The target is S-adenosylmethionine decarboxylase proenzyme from Bacteria candidate phyla.

Target sequence: MEQSTPIINHFVALIRLAGVDDWGNLASNLAESLIQKLNLTVIKSDSHNFSPHGETRVYLLSQSHLAIHTWPEDGVMHVDLVTCSEANLGQFEEGVRPDFLREKIIDLQARKV

Starting minibinder sequence: GKSVDDRYLDLLFSQDEVFSEFPSPEQYFEANEEYSVLIREIARVRASLRERGASEEEARRELRPYFRALREKNAEMAERVRALREAAEAAS

A model of the two together, with the target as the first chain:
């Protein structure tokens, strides 16, 4: 059996939001939607709240990770996905625009690192 | 002790304290990319270990230098953030 080096993609997005009512569930809801859409396999997850109202939520995936960080005071969320899936930047961009968030997004900068 | 996955999760969260101290999300957004090479190398090693069905002991051995490098990176970034916060406070 020939062993190959997996291709590892690193995607990041900085998302500016307006009108968010519930920052407390935003990171988990977005992460779960993205995990489902990109068919990611989660091993473990955890979250940490920091002052004044931000959250970091990390999902350890089978080979890589997904991290979401929120800054409610700035209306901003950062999404950091490192994955061996064949997803491309366009699929990532659609993945961070789920229906429940789409109308609240006022700016989204996504890139493949 | 801790499993390899728990150790890695802890290291990923060590970045979290650094995130909370950046003066702006934009500064973190730009700085986050500095981790990319190391994070991708860790991902490649973890993928290889999983494909081979590696034992916990083998995984711990192979990942140890990468976890050390990540811990060092987190410490370096934390010092950078402290300097940025001090500069911002002095300027206000």
């Amino acid at each position: 059996m020939e062993q190959s080096t997996p291709i590892i993609n690193h995607f990041v997005a900085l998302i500016r939001l307006a009108g968010v009512d519930d920052w407390g569930n935003l990171a988990s809801n977005l992460a779960e939607s993205l995990i489902q859409k990109l068919n990611l396999t989660v091993i473990k997850s955890d979250s940490h709240n920091f002052s004044p109202h931000g959250e970091t939520r990390v999902y350890l995936l089978s080979q890589s990770h997904l991290a979401i960080h929120t800054w409610p005071e700035d209306g901003v969320m950062h999404v950091d996905l490192v994955t061996c899936s064949e997803a491309n930047l366009g699929q990532f961009e659609e993945g961070v625009r789920p229906d429940f968030l789409r109308e609240k997004i006022i700016d989204l900068q996504a890139r493949k690192v | 002790g801790k499993s390899v996955d728990d150790r890695y999760l802890d290291l990923l969260f060590s970045q979290d304290e650094v995130f909370s101290e950046f003066p702006s999300p934009e500064q973190y957004f730009e700085a986050n990319e500095e981790y990319s090479v190391l994070i991708r190398e860790i991902a490649r090693v973890r993928a290889s270990l999983r494909e081979r069905g590696a034992s916990e002991e083998e995984a711990r051995r192979e990942l140890r230098p990468y976890f050390r490098a990540l811990r060092e990176k987190n410490a370096e970034m934390a010092e950078r953030v402290r300097a940025l916060r001090e500069a911002a406070e002095a300027a206000s």

All structures and outcomes described here are predictions from a structural model and have not been verified by experiment.

## Step 1: Phe29Tyr and Ala43Lys

With Phe29Tyr and Ala43Lys, both in the binder's second helix, the design ranked far lower than the start. Phe29 had rested against the target's Val12, Ala13, Leu14, His78 and Arg111, and Ala43 against its Ile8 and Ser64. The mutant could not be placed reliably. Either larger side chain may have crowded the interface.

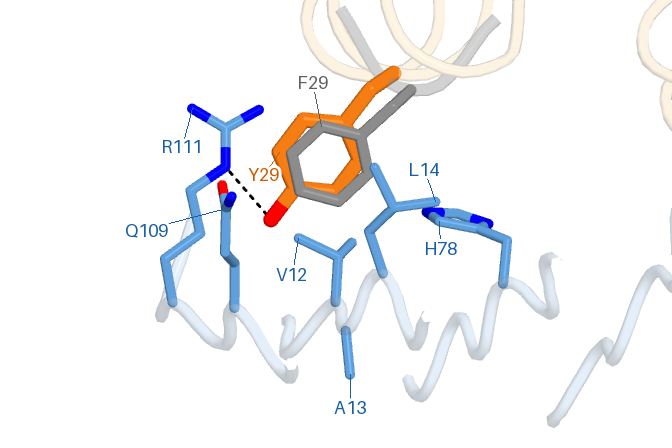
Phe29Tyr near the target's Val12, Leu14, His78 and Arg111, with the old side chain gray, the new one orange and target residues blue. Here and below, any dashes link polar atoms that lie close in one sampled model; a bond that most other predictions lack is treated as absent in the text.

## Step 2: Pro25Ile and Arg50Lys

Predicted affinity fell sharply with Pro25Ile and Arg50Lys. At opposite ends of the second helix, Pro25 had touched the target's Trp71, Asp74 and Val76, and Arg50 its Ser62. Neither replacement kept a consistent contact. The binder shifted, losing hydrogen bonds to the target's Thr56 and Asp80, though which mutation moved it was unclear.

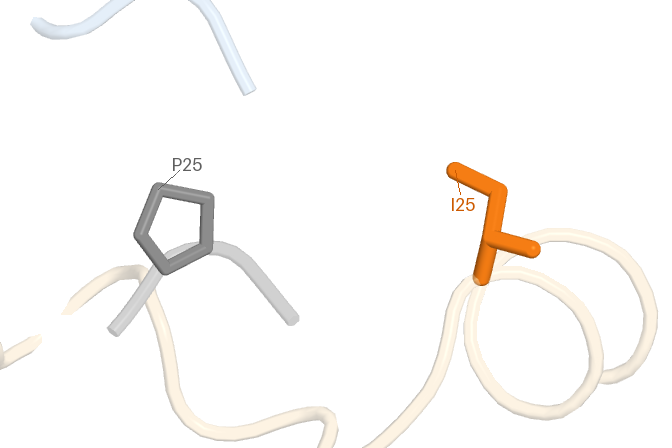
Pro25Ile, with the old binder overlaid on the new pose and no target residue near enough to draw.

## Step 3: Tyr28Met

Tyr28Met made the modelled interaction much weaker. The binder's tyrosine had lain against the target's His78, and with methionine the model found no dependable arrangement for the complex. A flexible chain was probably a poor substitute for the flat, hydroxyl-bearing ring.

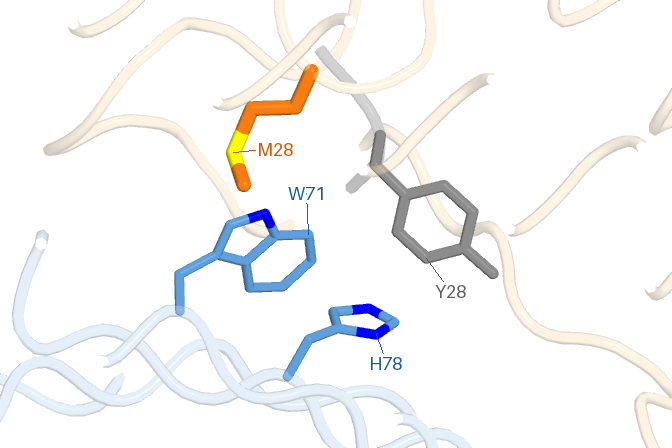
Tyr28Met beside the target's Trp71 and His78.

## Step 4: Phe13Glu

Phe13Glu, in the first helix, left the ranking about the same. Phenylalanine had covered the target's Asp46, Ser47, His48, Thr56 and Val58. Glutamate still reached Asp46, His48 and Val58, but brought its negative charge close to that of Asp46. The contacts did not explain why this was tolerated, and the starting design remained the running best.

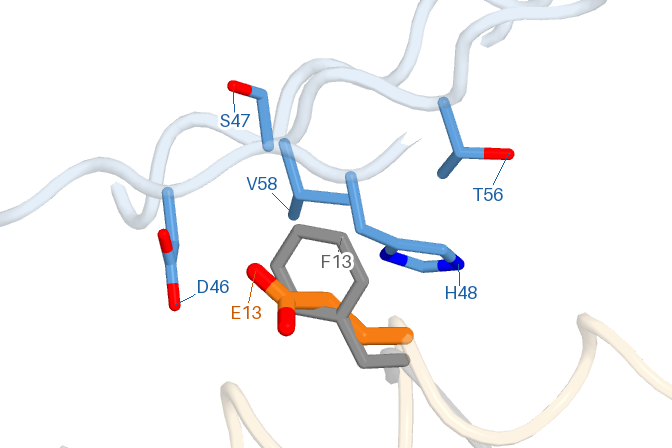
Phe13Glu among the target's Asp46, Ser47, His48, Thr56 and Val58.

## Step 5: Phe29Gln

Predicted affinity rose with Phe29Gln. The ring's broad contact with the target, including Leu14 and Arg111, gave way to a hydrogen bond with its His78. A neutral amide partnering that histidine apparently outweighed both the lost nonpolar surface and a lost bond from the binder's Asp16 to the target's Thr56. This design became the running best.

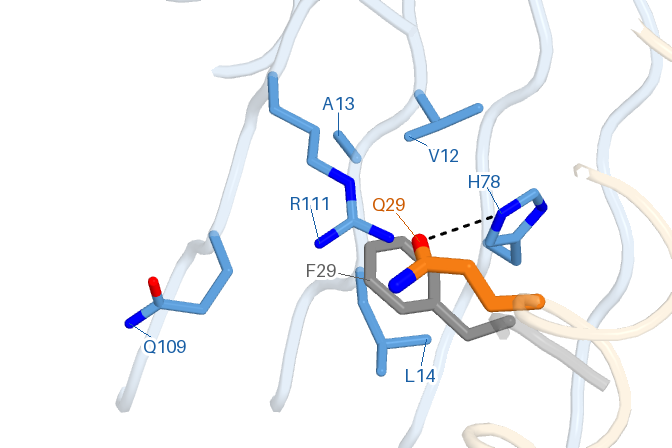
Phe29Gln with the target's Val12, Leu14, His78 and Arg111.

## Step 6: Leu12Ile and Asn32Val

Together, Leu12Ile and Asn32Val ranked higher. In the first helix, Ile12 touched the target's Val58 and His65, as leucine had. In the second, Val32 gave up asparagine's hydrogen bond to the target's Asp80 and nestled against His78 and Asp80 instead.

Hydrogen bonds also formed from the binder's Tyr8 to the target's His65, and from the binder's Asp16 to the target's Thr56 and His69. The branched side chains may have seated the helices better, but their contributions could not be separated. Both joined Gln29 in the running best.

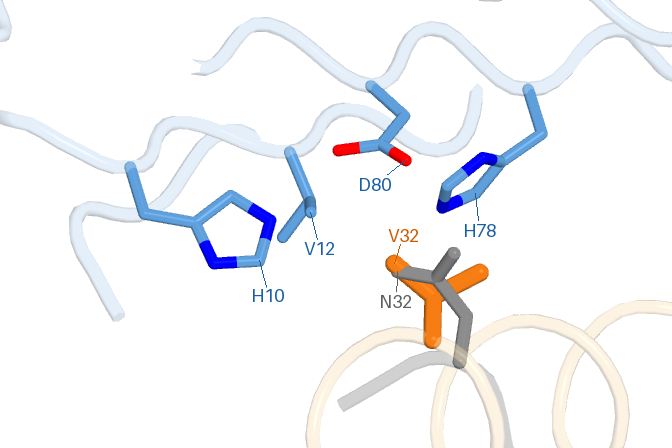
Asn32Val near the target's His10, Val12, His78 and Asp80.

## Step 7: Tyr28Phe and Val32Ala

The predicted effect of Tyr28Phe with Val32Ala was strongly negative. Phe28 kept tyrosine's contacts with the target's His69, Trp71 and His78, whereas Ala32 only grazed its His10, His78 and Asp80. A gap left by the smaller alanine, the missing hydroxyl, or both could have been responsible.

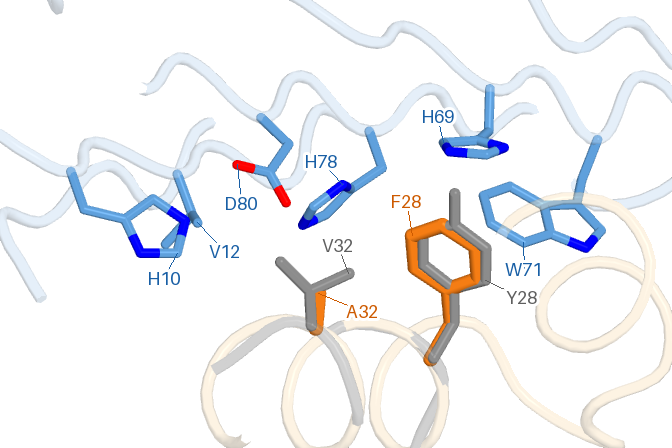
Tyr28Phe and Val32Ala facing the target's His69, Trp71, His78 and Asp80.

## Step 8: Gln29Glu

With Gln29Glu, the design ranked far below the running best. Glutamate formed a salt bridge with the target's Arg111 but abandoned glutamine's contact with Val12 and hydrogen bond to His78. Because the two side chains are nearly the same shape, the result suggested that this site preferred a neutral amide to a charge, even a paired one.

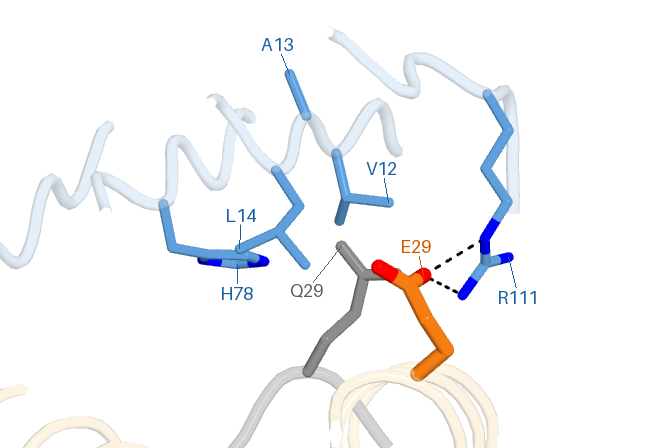
Gln29Glu near the target's Val12, His78 and Arg111.

## Step 9: Glu33Tyr and Ser36Asp

The modelled interaction got weaker with Glu33Tyr and Ser36Asp, midway along the second helix. Tyr33 lay against the target's Val12 and Val113 but lacked glutamate's salt bridge to Arg111. Asp36 preserved serine's hydrogen bond to the target's His10, while the binder's Val32 lost touch with the target's His78. The broken salt bridge was a plausible cause, though it was not tested alone.

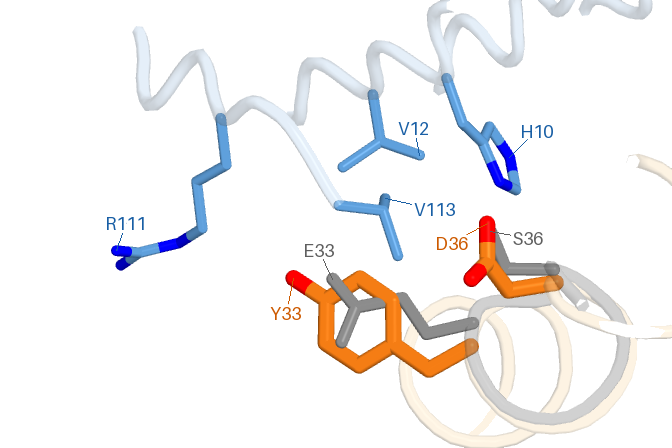
Glu33Tyr and Ser36Asp with the target's His10, Val12, Arg111 and Val113.

## Step 10: Tyr28Trp

Tyr28Trp lowered predicted affinity. Tryptophan met the same target residues as tyrosine, His69, Trp71 and His78, so the contacts offered little explanation. Together with the methionine and phenylalanine variants, this hinted that tyrosine's particular size and hydroxyl suited the aromatic patch.

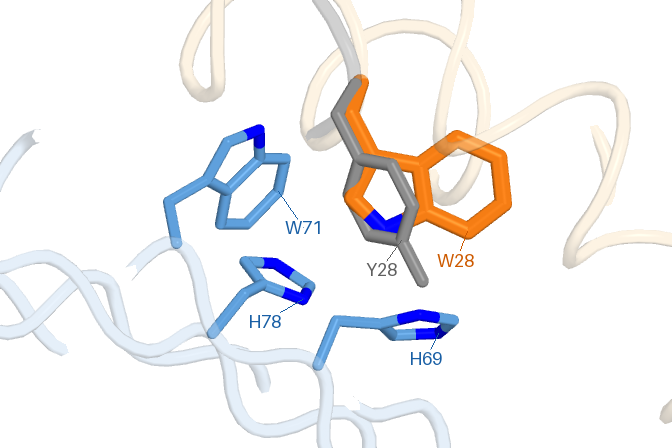
Tyr28Trp against the target's His69, Trp71 and His78.

## Step 11: Ala47His

Ala47His made little difference to the ranking. Late in the second helix, alanine had touched the target's Gln63; histidine hydrogen-bonded to it and also reached Pro6. Bonds to exposed loops compete with water, which may be why this one added so little. The mutation was not kept.

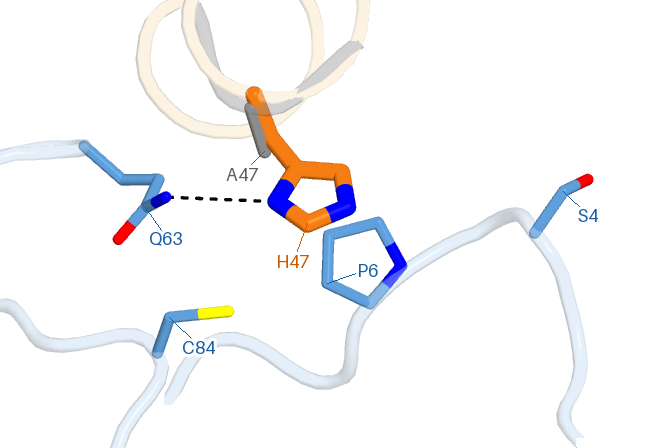
Ala47His near the target's Pro6 and Gln63.

## Step 12: Asp5Ser and Gln29Phe

Pairing Asp5Ser with the reversion Gln29Phe weakened the modelled interaction greatly. Early in the first helix, Asp5 had leaned on the target's Leu60, which serine scarcely reached. Phe29 spread over the target's Val12, Ala13, Leu14, Gln109 and Arg111 and made a backbone hydrogen bond to Arg111, but the bond to His78 was gone. This agreed with step 5, although Ser5 may have shared the cost.

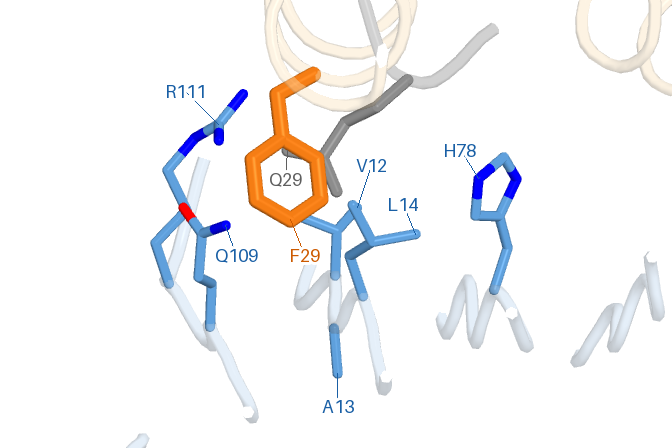
Gln29Phe with the target's Val12, Leu14, His78, Gln109 and Arg111.

## Step 13: Tyr8Trp and Ile12Lys

Predicted affinity held roughly steady with Tyr8Trp and Ile12Lys. Trp8 stayed against the target's Leu60 and His65 without tyrosine's hydrogen bond to the latter. Lys12 retained isoleucine's contacts with the target's Val58 and His65 and added a salt bridge to Asp80. Gains and losses may have cancelled, and neither mutation was carried forward.

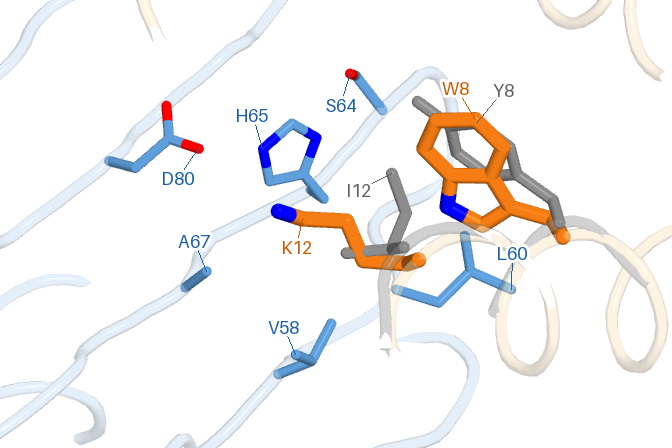
Tyr8Trp and Ile12Lys near the target's Val58, Leu60, His65 and Asp80.

## Step 14: Arg46Lys

Arg46Lys ranked about level with the running best. The binder's arginine had touched the target's Leu60 and Gln63 and hydrogen-bonded to the backbone of Leu61, Gln63 and Ser64. Lysine kept only the Gln63 contact. Either those bonds mattered little, or new contacts nearby, such as the binder's Ala43 with the target's Gln63, compensated. Arginine stayed.

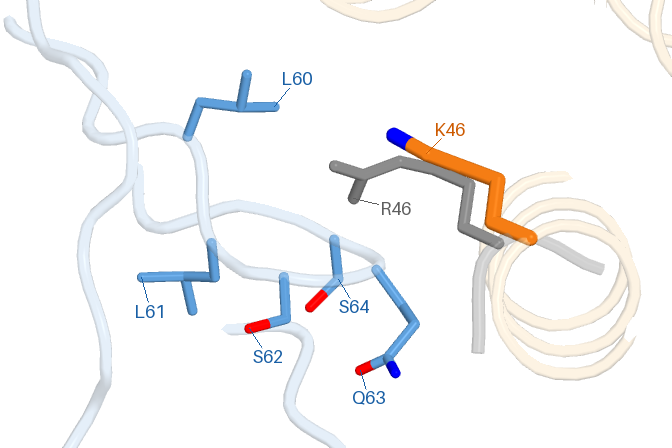
Arg46Lys beside the target's Leu60, Leu61, Gln63 and Ser64.

## Step 15: Arg40Glu and Ala47Leu

Arg40Glu and Ala47Leu had a negative predicted effect. Glu40 still touched the target's Ile8 but lost arginine's hydrogen bond to the backbone of Val113. Leu47 added contact with the target's Pro6 while keeping Gln63. Since histidine had been tolerated at binder position 47, the charge reversal at 40 was the likelier, though unproven, cause.

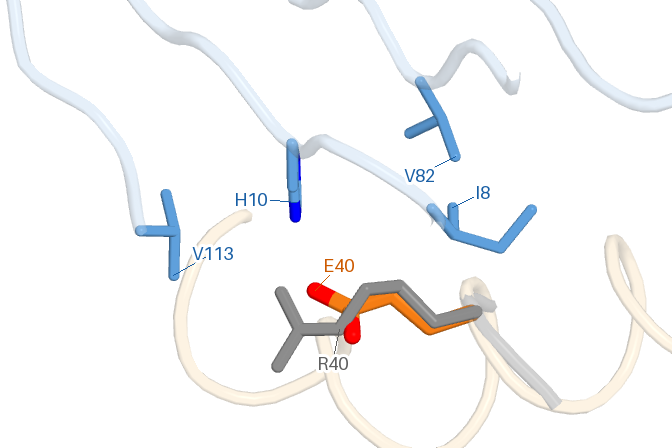
Arg40Glu near the target's Ile8, His10, Val82 and Val113.

## Step 16: Asp16Leu

The ranking hardly moved with Asp16Leu, in the first helix. Leucine stayed against the target's Thr56 but could not make aspartate's hydrogen bonds to Thr56 and His69, and the binder's Tyr8 lost its bond to the target's His65. These bonds thus seemed dispensable, so their coming and going probably explained little in earlier steps. The running best was unchanged.

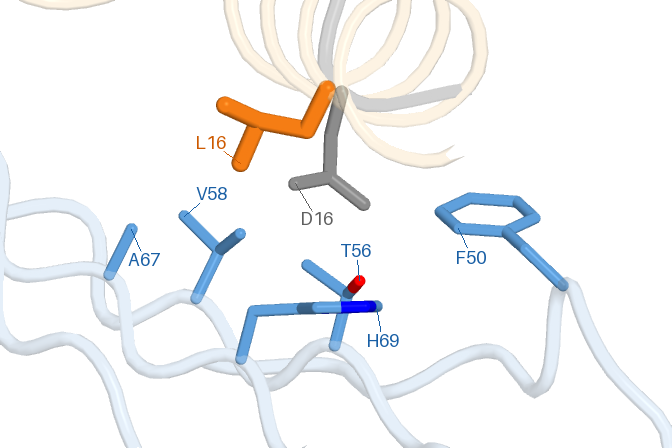
Asp16Leu with the target's Phe50, Thr56 and His69.

## What this target wants from a binder

The best design overall came from step 6. It carried Leu12Ile, Phe29Gln and Asn32Val, ranked far higher than the start, and had a confidently predicted interface.

Final sequence: GKSVDDRYLDLIFSQDEVFSEFPSPEQYQEAVEEYSVLIREIARVRASLRERGASEEEARRELRPYFRALREKNAEMAERVRALREAAEAAS

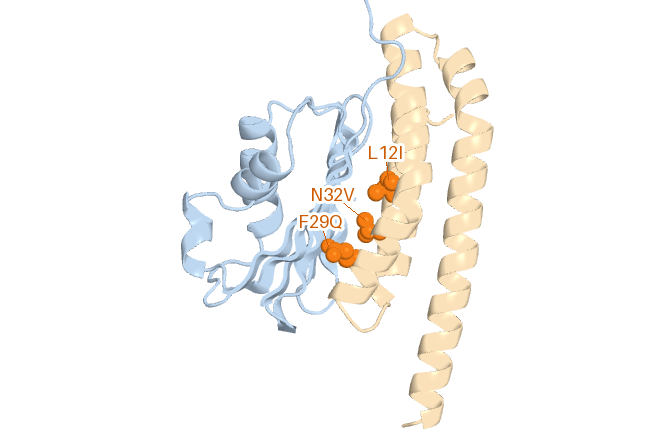
The final complex, with the target pale blue, the binder pale orange and side chains that differ from the start shown as orange spheres.

The predictions favored a close fit between the binder's second helix and the target's strands around His78. Binder position 28 did best with tyrosine against the target's His69, Trp71 and His78, and position 29 with a neutral glutamine hydrogen-bonded to His78. Evidence from paired mutations also supported the branched, nonpolar Val32 over the target's His78 and Asp80, and Ile12 on its Val58 and His65.

More tentatively, the predictions favored keeping the binder's Pro25 by the target's Trp71, its acidic Glu33 paired with Arg111, its Arg40 at the Val113 backbone and its small Ala43 by Ile8. Binder positions 13, 16, 46 and 47 each tolerated a substitution without gaining from it.

The changes to avoid, on these predictions, were replacing Tyr28, putting a negative charge or an aromatic ring at position 29, and perhaps shrinking Val32. Extra contacts or a new salt bridge did not by themselves raise predicted affinity.